# A greasy loop ringed with charge: designing a binder for a WbuC cupin domain

The surface to be covered here poses a mixed problem. Phenylalanines and prolines crowd together on it and would rather be buried than face water, yet lysine, arginine and glutamate side chains sit among them, and stretches of backbone still look for hydrogen-bonding partners. A binder has to cover the greasy parts without stranding the polar ones.

The target is the cupin domain of a WbuC-family metalloprotein from Rheinheimera. Cupins are compact proteins built around a β-barrel. The binder is a minibinder, a small protein made of three helices. Its structures and the effects on binding described below are all computed, the latter from a score of the modelled interface, and no experiment stands behind them.

Target sequence: MLLDQALFTELLATAAQQPRRRTFLNLHQSFAEPVQRVVIAMQPDSYVPPHRHTESQQWELFVMLAGTVDFLQFDEAGTVTARWHLCAGSAVTSLELAPGQWHTVLARGPGAVFLEVKQGPFDPAQPRHFAPFAPTEQDAQASFFQQWLCAATVGDVSPTWQEIAG

Starting binder sequence: MKNSLKKFSDRYEEAEEMQDDFEEAADGFLRLTRSIKDPSEREFLKEQFRRLMLEYISNFESFMQEQGFNGEEFRAGFIAFFRRLLKR

Predicted structure:
């Protein structure tokens, strides 16, 4: 199967129809696969809550296929410790994320498509942990937090989104 | 070919959503049990959480079996994970 522009255009259109504004195409066909390869298409308004894998030593590799993303890392307090700009066809196209880091990804521009490669097999003992400093996708403040993520720079502290004014 | 990739991708996403939903519920139960001072009430809530864990494992095994996979190969990992959660 070719990973080509026609596929990326179709995946971005599919993502636009999803409540989460993103979609996934697994290139592997078994939960038991030792190397998982996933094509992810994201619209710019897709909110990925900051998360990490604290119970595993699992690395993750991200390779841009179309468009641009920003990756953000955070410390335990929700302070931005890194922001990386990745763009397909540019000087910086890829990132390998160390295990245990609070992180998220933002699609920039009209949308982005990237490849995620990670160690398998699927392991129910290795859940994602969502960051307590950030709202869930279902919280009313998710769009406010997403707007903050768009503008945040290294050293900025995540806003207090719960019970601020009551 | 693309259609079969998409069907598996949807099932994989469903498995991840089951895991995420359970992790959120488990964290809520654990926070609740920590806030309770009475040891007998704490143990009662921990027992309800153990029952929830067993139900989740059964549902996940059934889901995997519907997909043509042997869900029991993940059972040991589930049990180890849940034992670590209960010791917190």
């Amino acid at each position: 199967m070719l990973l080509d522009q026609a596929l990326f255009t179709e995946l971005l259109a599919t993502a636009a129809q999803q409540p989460r504004r993103r979609t996934f195409l697994n290139l592997h066909q078994s939960f038991a696969e030792p190397v998982q390869r996933v094509v992810i298409a994201m619209q710019p308004d897709s909110y990925v809550p900051p998360h990490r894998h604290t119970e595993s030593q699992q690395w993750e590799l991200f390779v841009m296929l179309a468009g641009t993303v920003d990756f953000l890392q955070f410390d335990e307090a929700g302070t931005v410790t890194a922001r990386w700009h990745l763009c397909a066809g540019s000087a910086v196209t890829s990132l390998e994320l160390a295990p245990g880091q609070w992180h998220t990804v933002l699609a920039r521009g009209p949308g982005a498509v990237f490849l995620e490669v990670k160690q398998g097999p699927f392991d129910p003992a290795q859940p994602r942990h969502f960051a307590p400093f950030a709202p869930t996708e279902q919280d009313a403040q998710a769009s406010f937090f997403q707007q903050w993520l768009c503008a945040a720079t290294v050293g900025d502290v995540s806003p207090t989104w719960q019970e601020i004014a009551g | 070919m693309k259609n079969s990739l998409k069907k598996f991708s949807d099932r994989y996403e469903e498995a991840e959503e089951m895991q995420d939903d359970f992790e959120e519920a488990a964290d809520g139960f654990l926070r609740l049990t920590r806030s309770i001072k009475d040891p007998s009430e704490r143990e009662f809530l921990k027992e309800q959480f153990r029952r929830l864990m067993l139900e989740y494992i059964s549902n996940f095994e059934s889901f995997m079996q519907e997909q043509g996979f042997n869900g029991e190969e993940f059972r040991a990992g589930f049990i180890a994970f849940f034992r670590r959660l209960l010791k917190r």

In the starting model, the binder's first helix does most of the work. Its Phe8, Tyr12 and Ala15 lie against a patch that includes the target's Phe31 and Phe122, while Glu16 and Asp20 pair with the target's Lys118 and Arg128. Helix 3 adds Phe74, Phe78 and Phe81, which rest on the target loop running from Pro124 to Pro127. Each mutant below is compared with the parent sequence, meaning the best design so far.

## Helix 1 against Phe31, Phe122 and Lys118

The first mutant, Ala15Val/Glu16Lys, alters two neighbours in the middle of helix 1. In the parent sequence, Ala15 packs against the target's Phe31 and Phe122, and Glu16 forms a salt bridge with the target's Lys118. The pair is predicted to weaken binding severely, and the parent sequence stays. The model finds no trustworthy placement for the mutant, so new contacts cannot be read. Lys16 would set positive charge against positive charge at Lys118, a likely part of the problem, though the added bulk of Val15 is not tested separately.

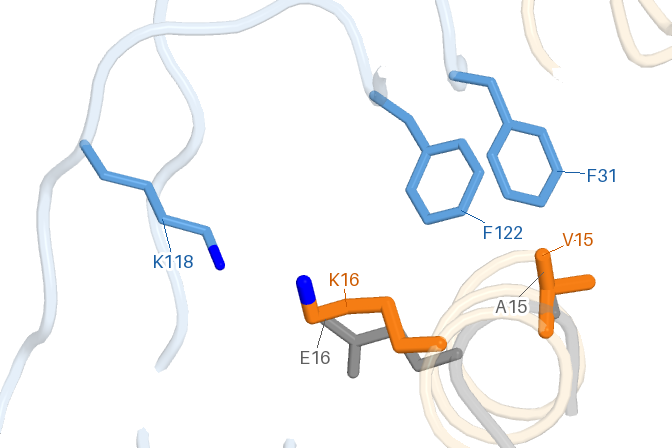
Ala15Val/Glu16Lys laid onto the parent's pose, with the old side chains gray, the new ones orange, and the target's Phe31, Lys118 and Phe122 blue. Here and below, any dashes link polar atoms that lie close in one sampled model; the text goes by what most predictions agree on, which may be fewer bonds.

Leu5Trp/Met64Glu changes one residue near the start of helix 1 and one on helix 2. Leu5 touches the target's Met1 and Gln29; Met64 rests on the target's Phe31. In silico this mutant falls far short of the parent sequence, which is kept. Again the model settles on no reliable pose. A charged Glu64 is probably a poor partner for Phe31, but the much larger Trp5 could be equally to blame.

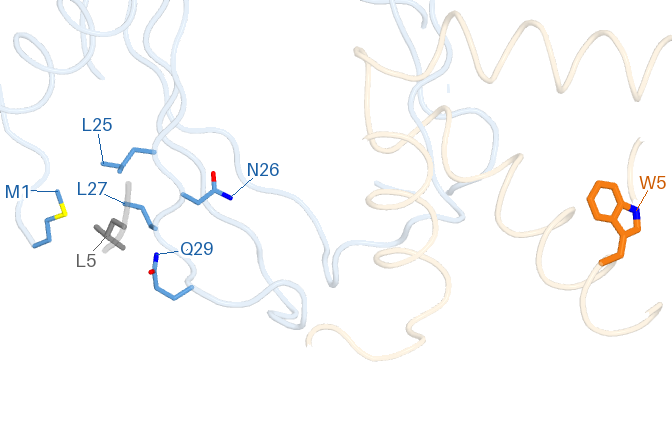
Leu5Trp laid onto the parent's pose, near the target's Met1, Leu25, Asn26, Leu27 and Gln29.

Phe22Tyr adds a hydroxyl group to a helix 1 residue that has no steady contact with the target. The mutant and the parent sequence come out about level, and the parent is retained. Tyr22 makes no steady contact either. Elsewhere, the binder's Met64 now reaches the target's Phe122, and its Phe69 reaches Pro124, with no visible benefit to the prediction. A small change away from the target would be expected to matter little.

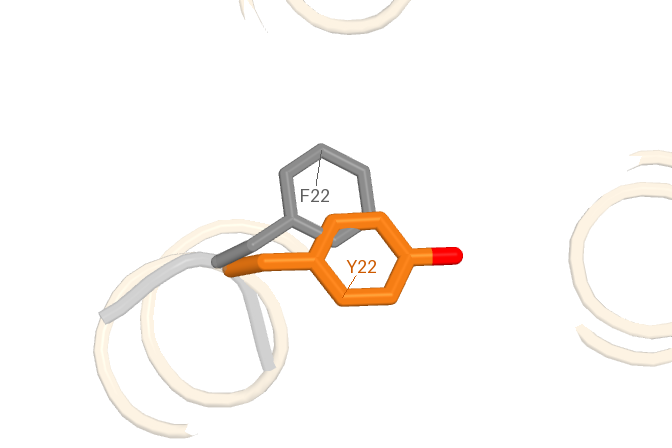
Phe22Tyr, with no target residue close enough to be drawn.

Glu16Asp returns to the salt bridge with the target's Lys118, this time alone. The negative charge is kept, but the side chain is one carbon shorter. Even so, the mutant is predicted to weaken binding by a large margin, and the parent sequence goes forward unchanged. No dependable pose emerges. The likely reason is reach: the shorter acid may not meet Lys118 as well as glutamate does.

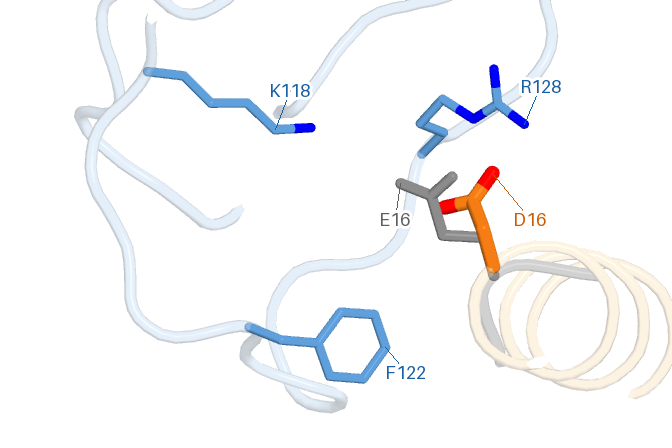
Glu16Asp laid onto the parent's pose, near the target's Lys118, Phe122 and Arg128.

Gln19Met swaps a polar side chain for a greasy one of similar length. Gln19 packs on the target's Phe122, Pro124 and Pro127, and its side chain also hydrogen-bonds to the backbone of Asp123 and Pro124. The mutant underperforms in silico, and heavily, so Gln19 remains. The model offers no confident placement to inspect. Methionine could still pack on the prolines, but it cannot replace those hydrogen bonds, which probably accounts for at least part of the loss.

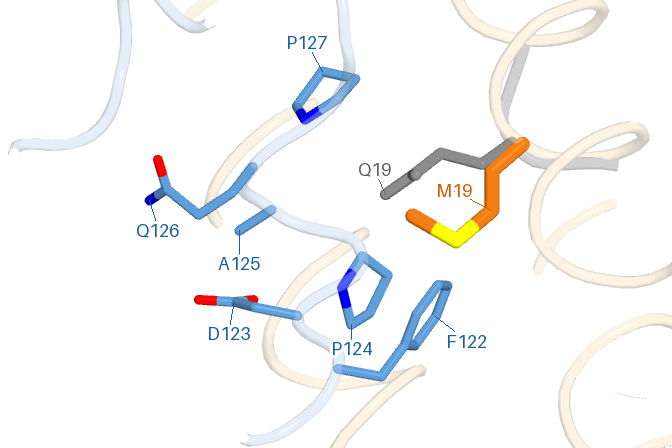
Gln19Met laid onto the parent's pose, near the target's Phe122, Asp123, Pro124, Ala125, Gln126 and Pro127.

## Further along helix 1, near Phe130 and Glu137

Glu24Tyr/Asp27Met replaces two acids farther along the helix. Glu24 only grazes the target's Thr136, and Asp27 has no steady contact. Together the changes are predicted to strengthen binding, and both are carried into the new parent sequence. Tyr24 now packs on the target's Phe130, Thr136, Glu137 and Gln138 and hydrogen-bonds to Glu137, while Met27 covers Phe130 and Thr136. Some contacts are lost elsewhere, including the one between the binder's Phe60 and the target's Phe122. The gain plausibly comes from putting greasy surface where acids did little, though the two changes cannot be ranked against each other.

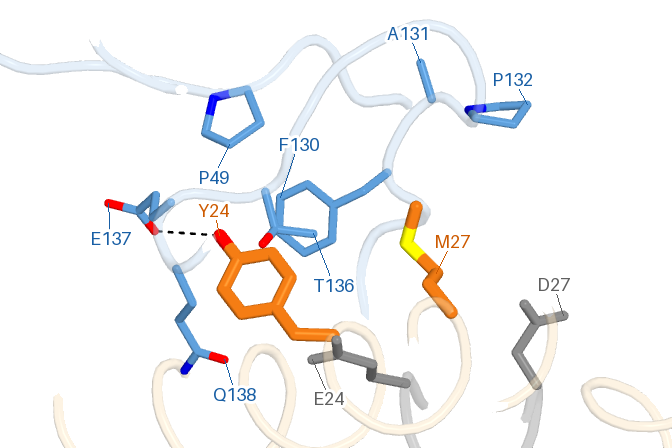
Glu24Tyr/Asp27Met beside the target's Pro49, Phe130, Ala131, Pro132, Thr136, Glu137 and Gln138.

## The Phe31 loop

Phe8Tyr/Phe69Met touches two aromatic residues. Phe8, on helix 1, packs along the target from Asn26 to Phe31; Phe69, in a binder loop, sits on the target's Phe31 and Pro124. This mutant underperforms the parent sequence in silico, and neither change is kept. Yet Tyr8 holds every packing contact of Phe8 and adds hydrogen bonds to the backbone of Ser30 and Phe31. Met69 keeps Phe31 but trades Pro124 for Ala32. The loss of an aromatic ring at position 69 may matter, but the contacts do not settle the question.

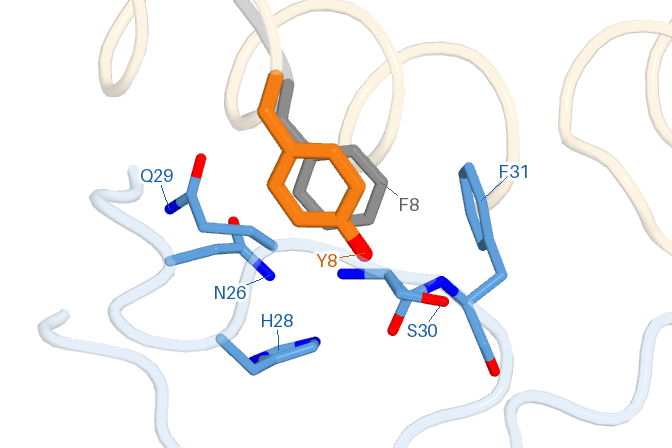
Phe8Tyr beside the target's Asn26, His28, Gln29, Ser30 and Phe31.

## Helix 3 and its surroundings

Phe81Tyr adds a hydroxyl group to a helix 3 residue that packs on the target's Glu55 and Pro127. The mutant outperforms the parent sequence in silico, and Tyr81 joins the new parent. Tyr81 keeps Pro127 but no longer packs on Glu55. Far away on helix 1, Tyr12 and Glu16 now touch the target's Phe24, and Glu17 touches its Arg20, while the binder's Met1 loses Glu10 and Leu11. A hydroxyl group tolerates a partly polar setting better than a bare ring does, but the listed contacts do not really explain the gain.

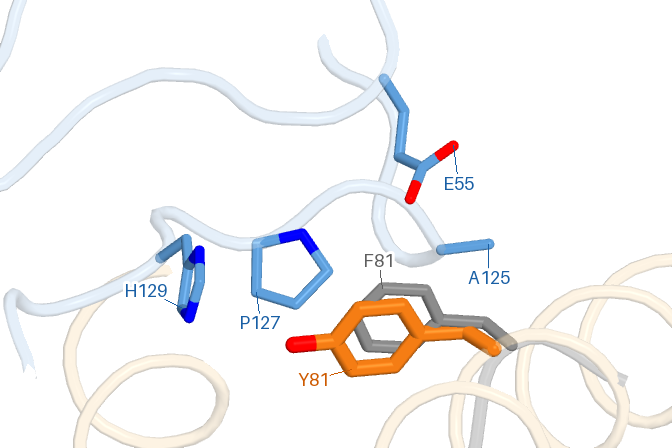
Phe81Tyr beside the target's Glu55, Ala125, Pro127 and His129.

Phe78Leu shrinks another helix 3 aromatic, one that lies on the target's Pro124 and Ala125. Binding is predicted to weaken, and Phe78 stays in the parent sequence. Leu78 still meets Pro124 but loses Ala125. A new hydrogen bond between the binder's Glu23 and the target's His129 does not make up the difference. The smaller, non-aromatic side chain probably covers the loop less well.

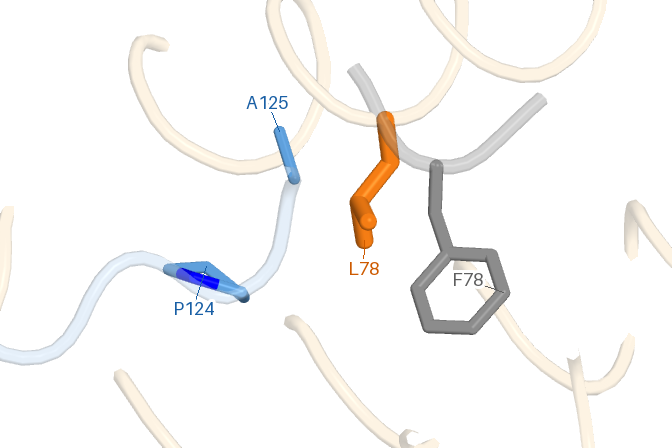
Phe78Leu beside the target's Pro124 and Ala125.

Ala15Ser/Arg88Ala goes back to the alanine between the target's Phe31 and Phe122, and also trims the binder's last residue, Arg88, which just brushes the target's His129. The prediction drops sharply, and the parent sequence is unchanged. There is no trustworthy pose to read. Serine is barely larger than alanine, so its polarity beside two phenylalanines is the likelier difficulty, although the loss of Arg88 cannot be excluded.

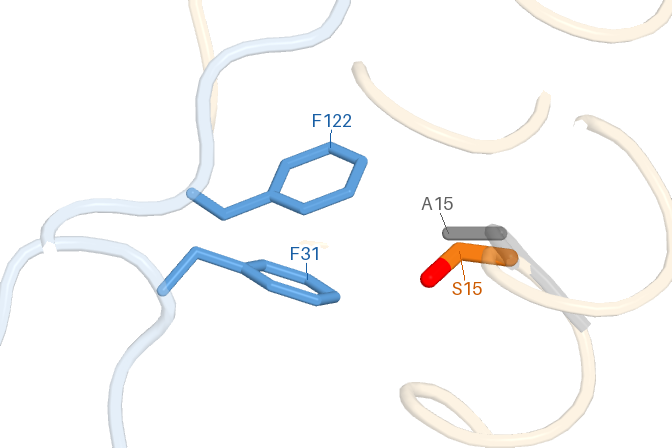
Ala15Ser beside the target's Phe31 and Phe122.

Arg84Lys keeps the positive charge of a helix 3 residue that forms a salt bridge with the target's Glu55. Predicted binding is essentially unmoved, and the parent sequence keeps Arg84. Lys84 hardly meets Glu55 at all. That salt bridge therefore seems to contribute little to the prediction.

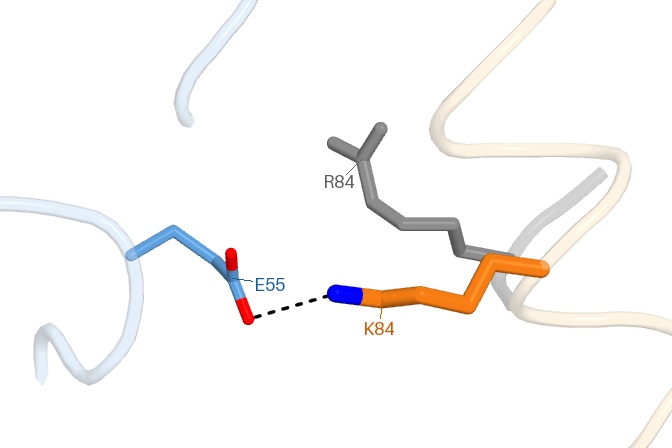
Arg84Lys beside the target's Glu55.

Glu73Lys reverses the charge of a helix 3 residue with no steady contact with the target. The result is a near tie, and Glu73 is retained. Lys73 touches nothing steadily either. The helix 1 contacts with Phe24 and Arg20 that appeared alongside Tyr81 vanish here at no clear cost, so they are probably incidental.

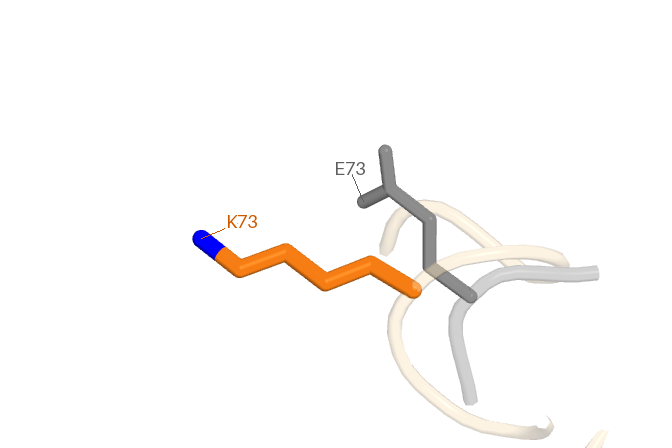
Glu73Lys, with no target residue close enough to be drawn.

## Tyr12 and the start of helix 1

Lys6Pro/Tyr12Lys makes two changes on helix 1. Lys6 has no steady contact in the current parent sequence. Tyr12 packs on the target's Phe24, Asn26, Phe31, Gln36 and Phe122, and hydrogen-bonds to Gln36. The mutant is predicted to bind far more weakly, and the parent sequence stands. The model cannot place it with confidence. Proline tends to disrupt a helix, and a charged lysine suits an aromatic pocket poorly; either could be responsible.

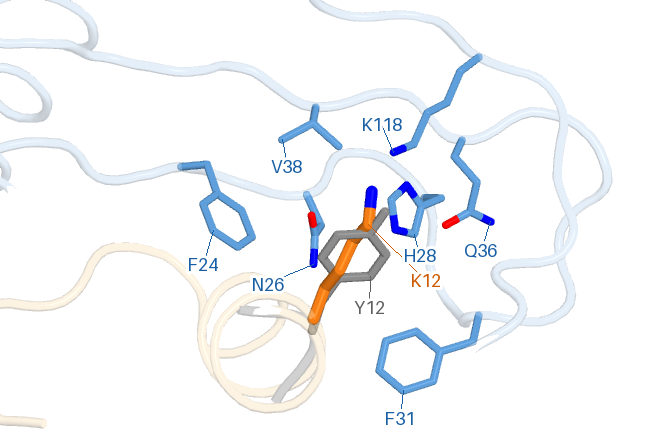
Tyr12Lys beside the target's Phe24, Asn26, His28, Phe31, Gln36, Val38 and Lys118.

## The far end of helix 1

Gly28Lys/Ser35Met alters two residues that have no steady contact with the target. The mutant is predicted to strengthen binding, and both changes enter the parent sequence. Lys28 gains a hydrogen bond to the target's Gln138, whereas Met35 still touches nothing steadily. Several contacts disappear, among them the binder's Arg31 with the backbone of Pro132 and Met64 with Phe122. The new hydrogen bond may help, and lysine also suits a helix better than glycine, but the separate share of Met35 is unknown.

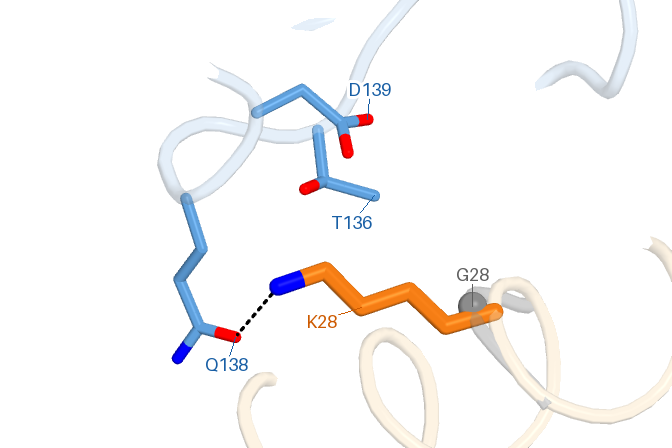
Gly28Lys beside the target's Thr136, Gln138 and Asp139.

## Tyr12 once more, with Ser9

Ser9Thr/Tyr12Ala alters two residues on the same stretch of helix 1. Ser9 packs on the target's Asn26 and hydrogen-bonds to its backbone; Tyr12 covers Asn26, Phe31, Gln36 and Phe122 and hydrogen-bonds to Gln36. Binding is predicted to weaken, so both original residues remain. Thr9 keeps the hydrogen bond and packs on Phe24 instead, but Ala12 reaches only Phe31. The salt bridges from the binder's Glu16 to Lys118 and Glu17 to Arg20 are lost too. The missing bulk of Tyr12 is the likelier cause, though not an isolated one.

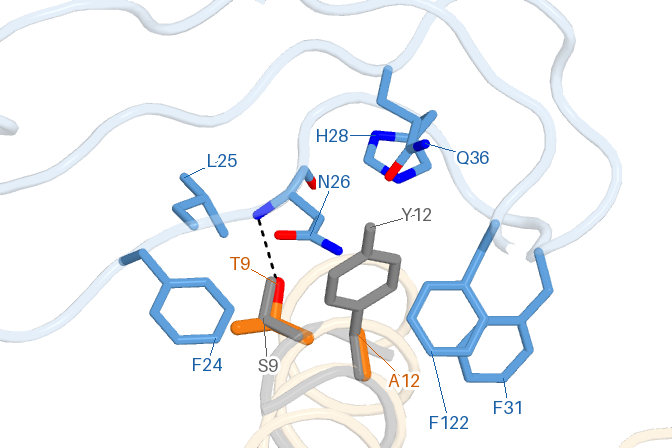
Ser9Thr/Tyr12Ala beside the target's Phe24, Leu25, Asn26, His28, Phe31, Gln36 and Phe122.

The best design overall is therefore the parent sequence carrying Glu24Tyr, Asp27Met, Gly28Lys, Ser35Met and Phe81Tyr. It is predicted to bind far better than the starting design.

Final binder sequence: MKNSLKKFSDRYEEAEEMQDDFEYAAMKFLRLTRMIKDPSEREFLKEQFRRLMLEYISNFESFMQEQGFNGEEFRAGFIAYFRRLLKR

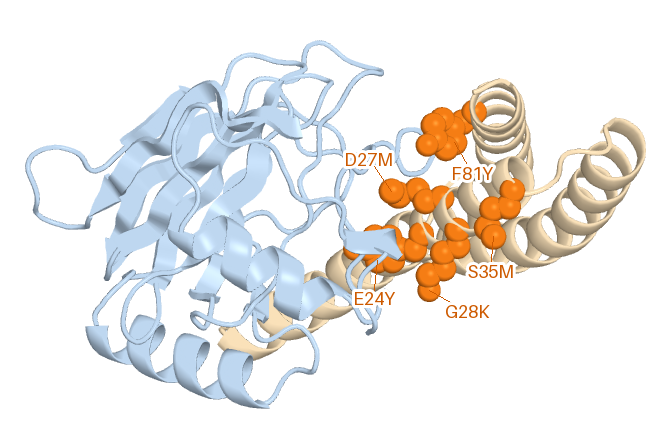
The whole final complex, with the target pale blue, the binder pale orange, and the side chains that differ from the start shown as orange spheres.

## What this target wants from a binder

The predictions favor a first helix that matches the target residue by residue. Near Phe31 and Phe122, they favor the small, nonpolar Ala15 and the broad, partly polar Tyr12; every replacement tried at either position fares worse, but always alongside a second change. The clearest polar demands are Glu16, facing Lys118, and Gln19, facing the backbone at Asp123 and Pro124, since single changes at each cost a great deal.

Farther along, Tyr24 and Met27 as a pair suit the area around Phe130, Thr136 and Glu137 better than acids do, and Lys28 is a reasonable partner for Gln138, with its own share unproven. On helix 3, the proline-rich loop favors a full aromatic ring at position 78 and tyrosine over phenylalanine at position 81. Position 84 accepts arginine or lysine about equally.

What to avoid follows from the same chemistry: positive charge facing Lys118, a shortened acid at position 16, and a purely greasy side chain at position 19. Charge placed against the phenylalanines also looks unwise, though it was tried only in combination. Finally, an extra contact is not a gain in itself: several came and went with no effect on the prediction.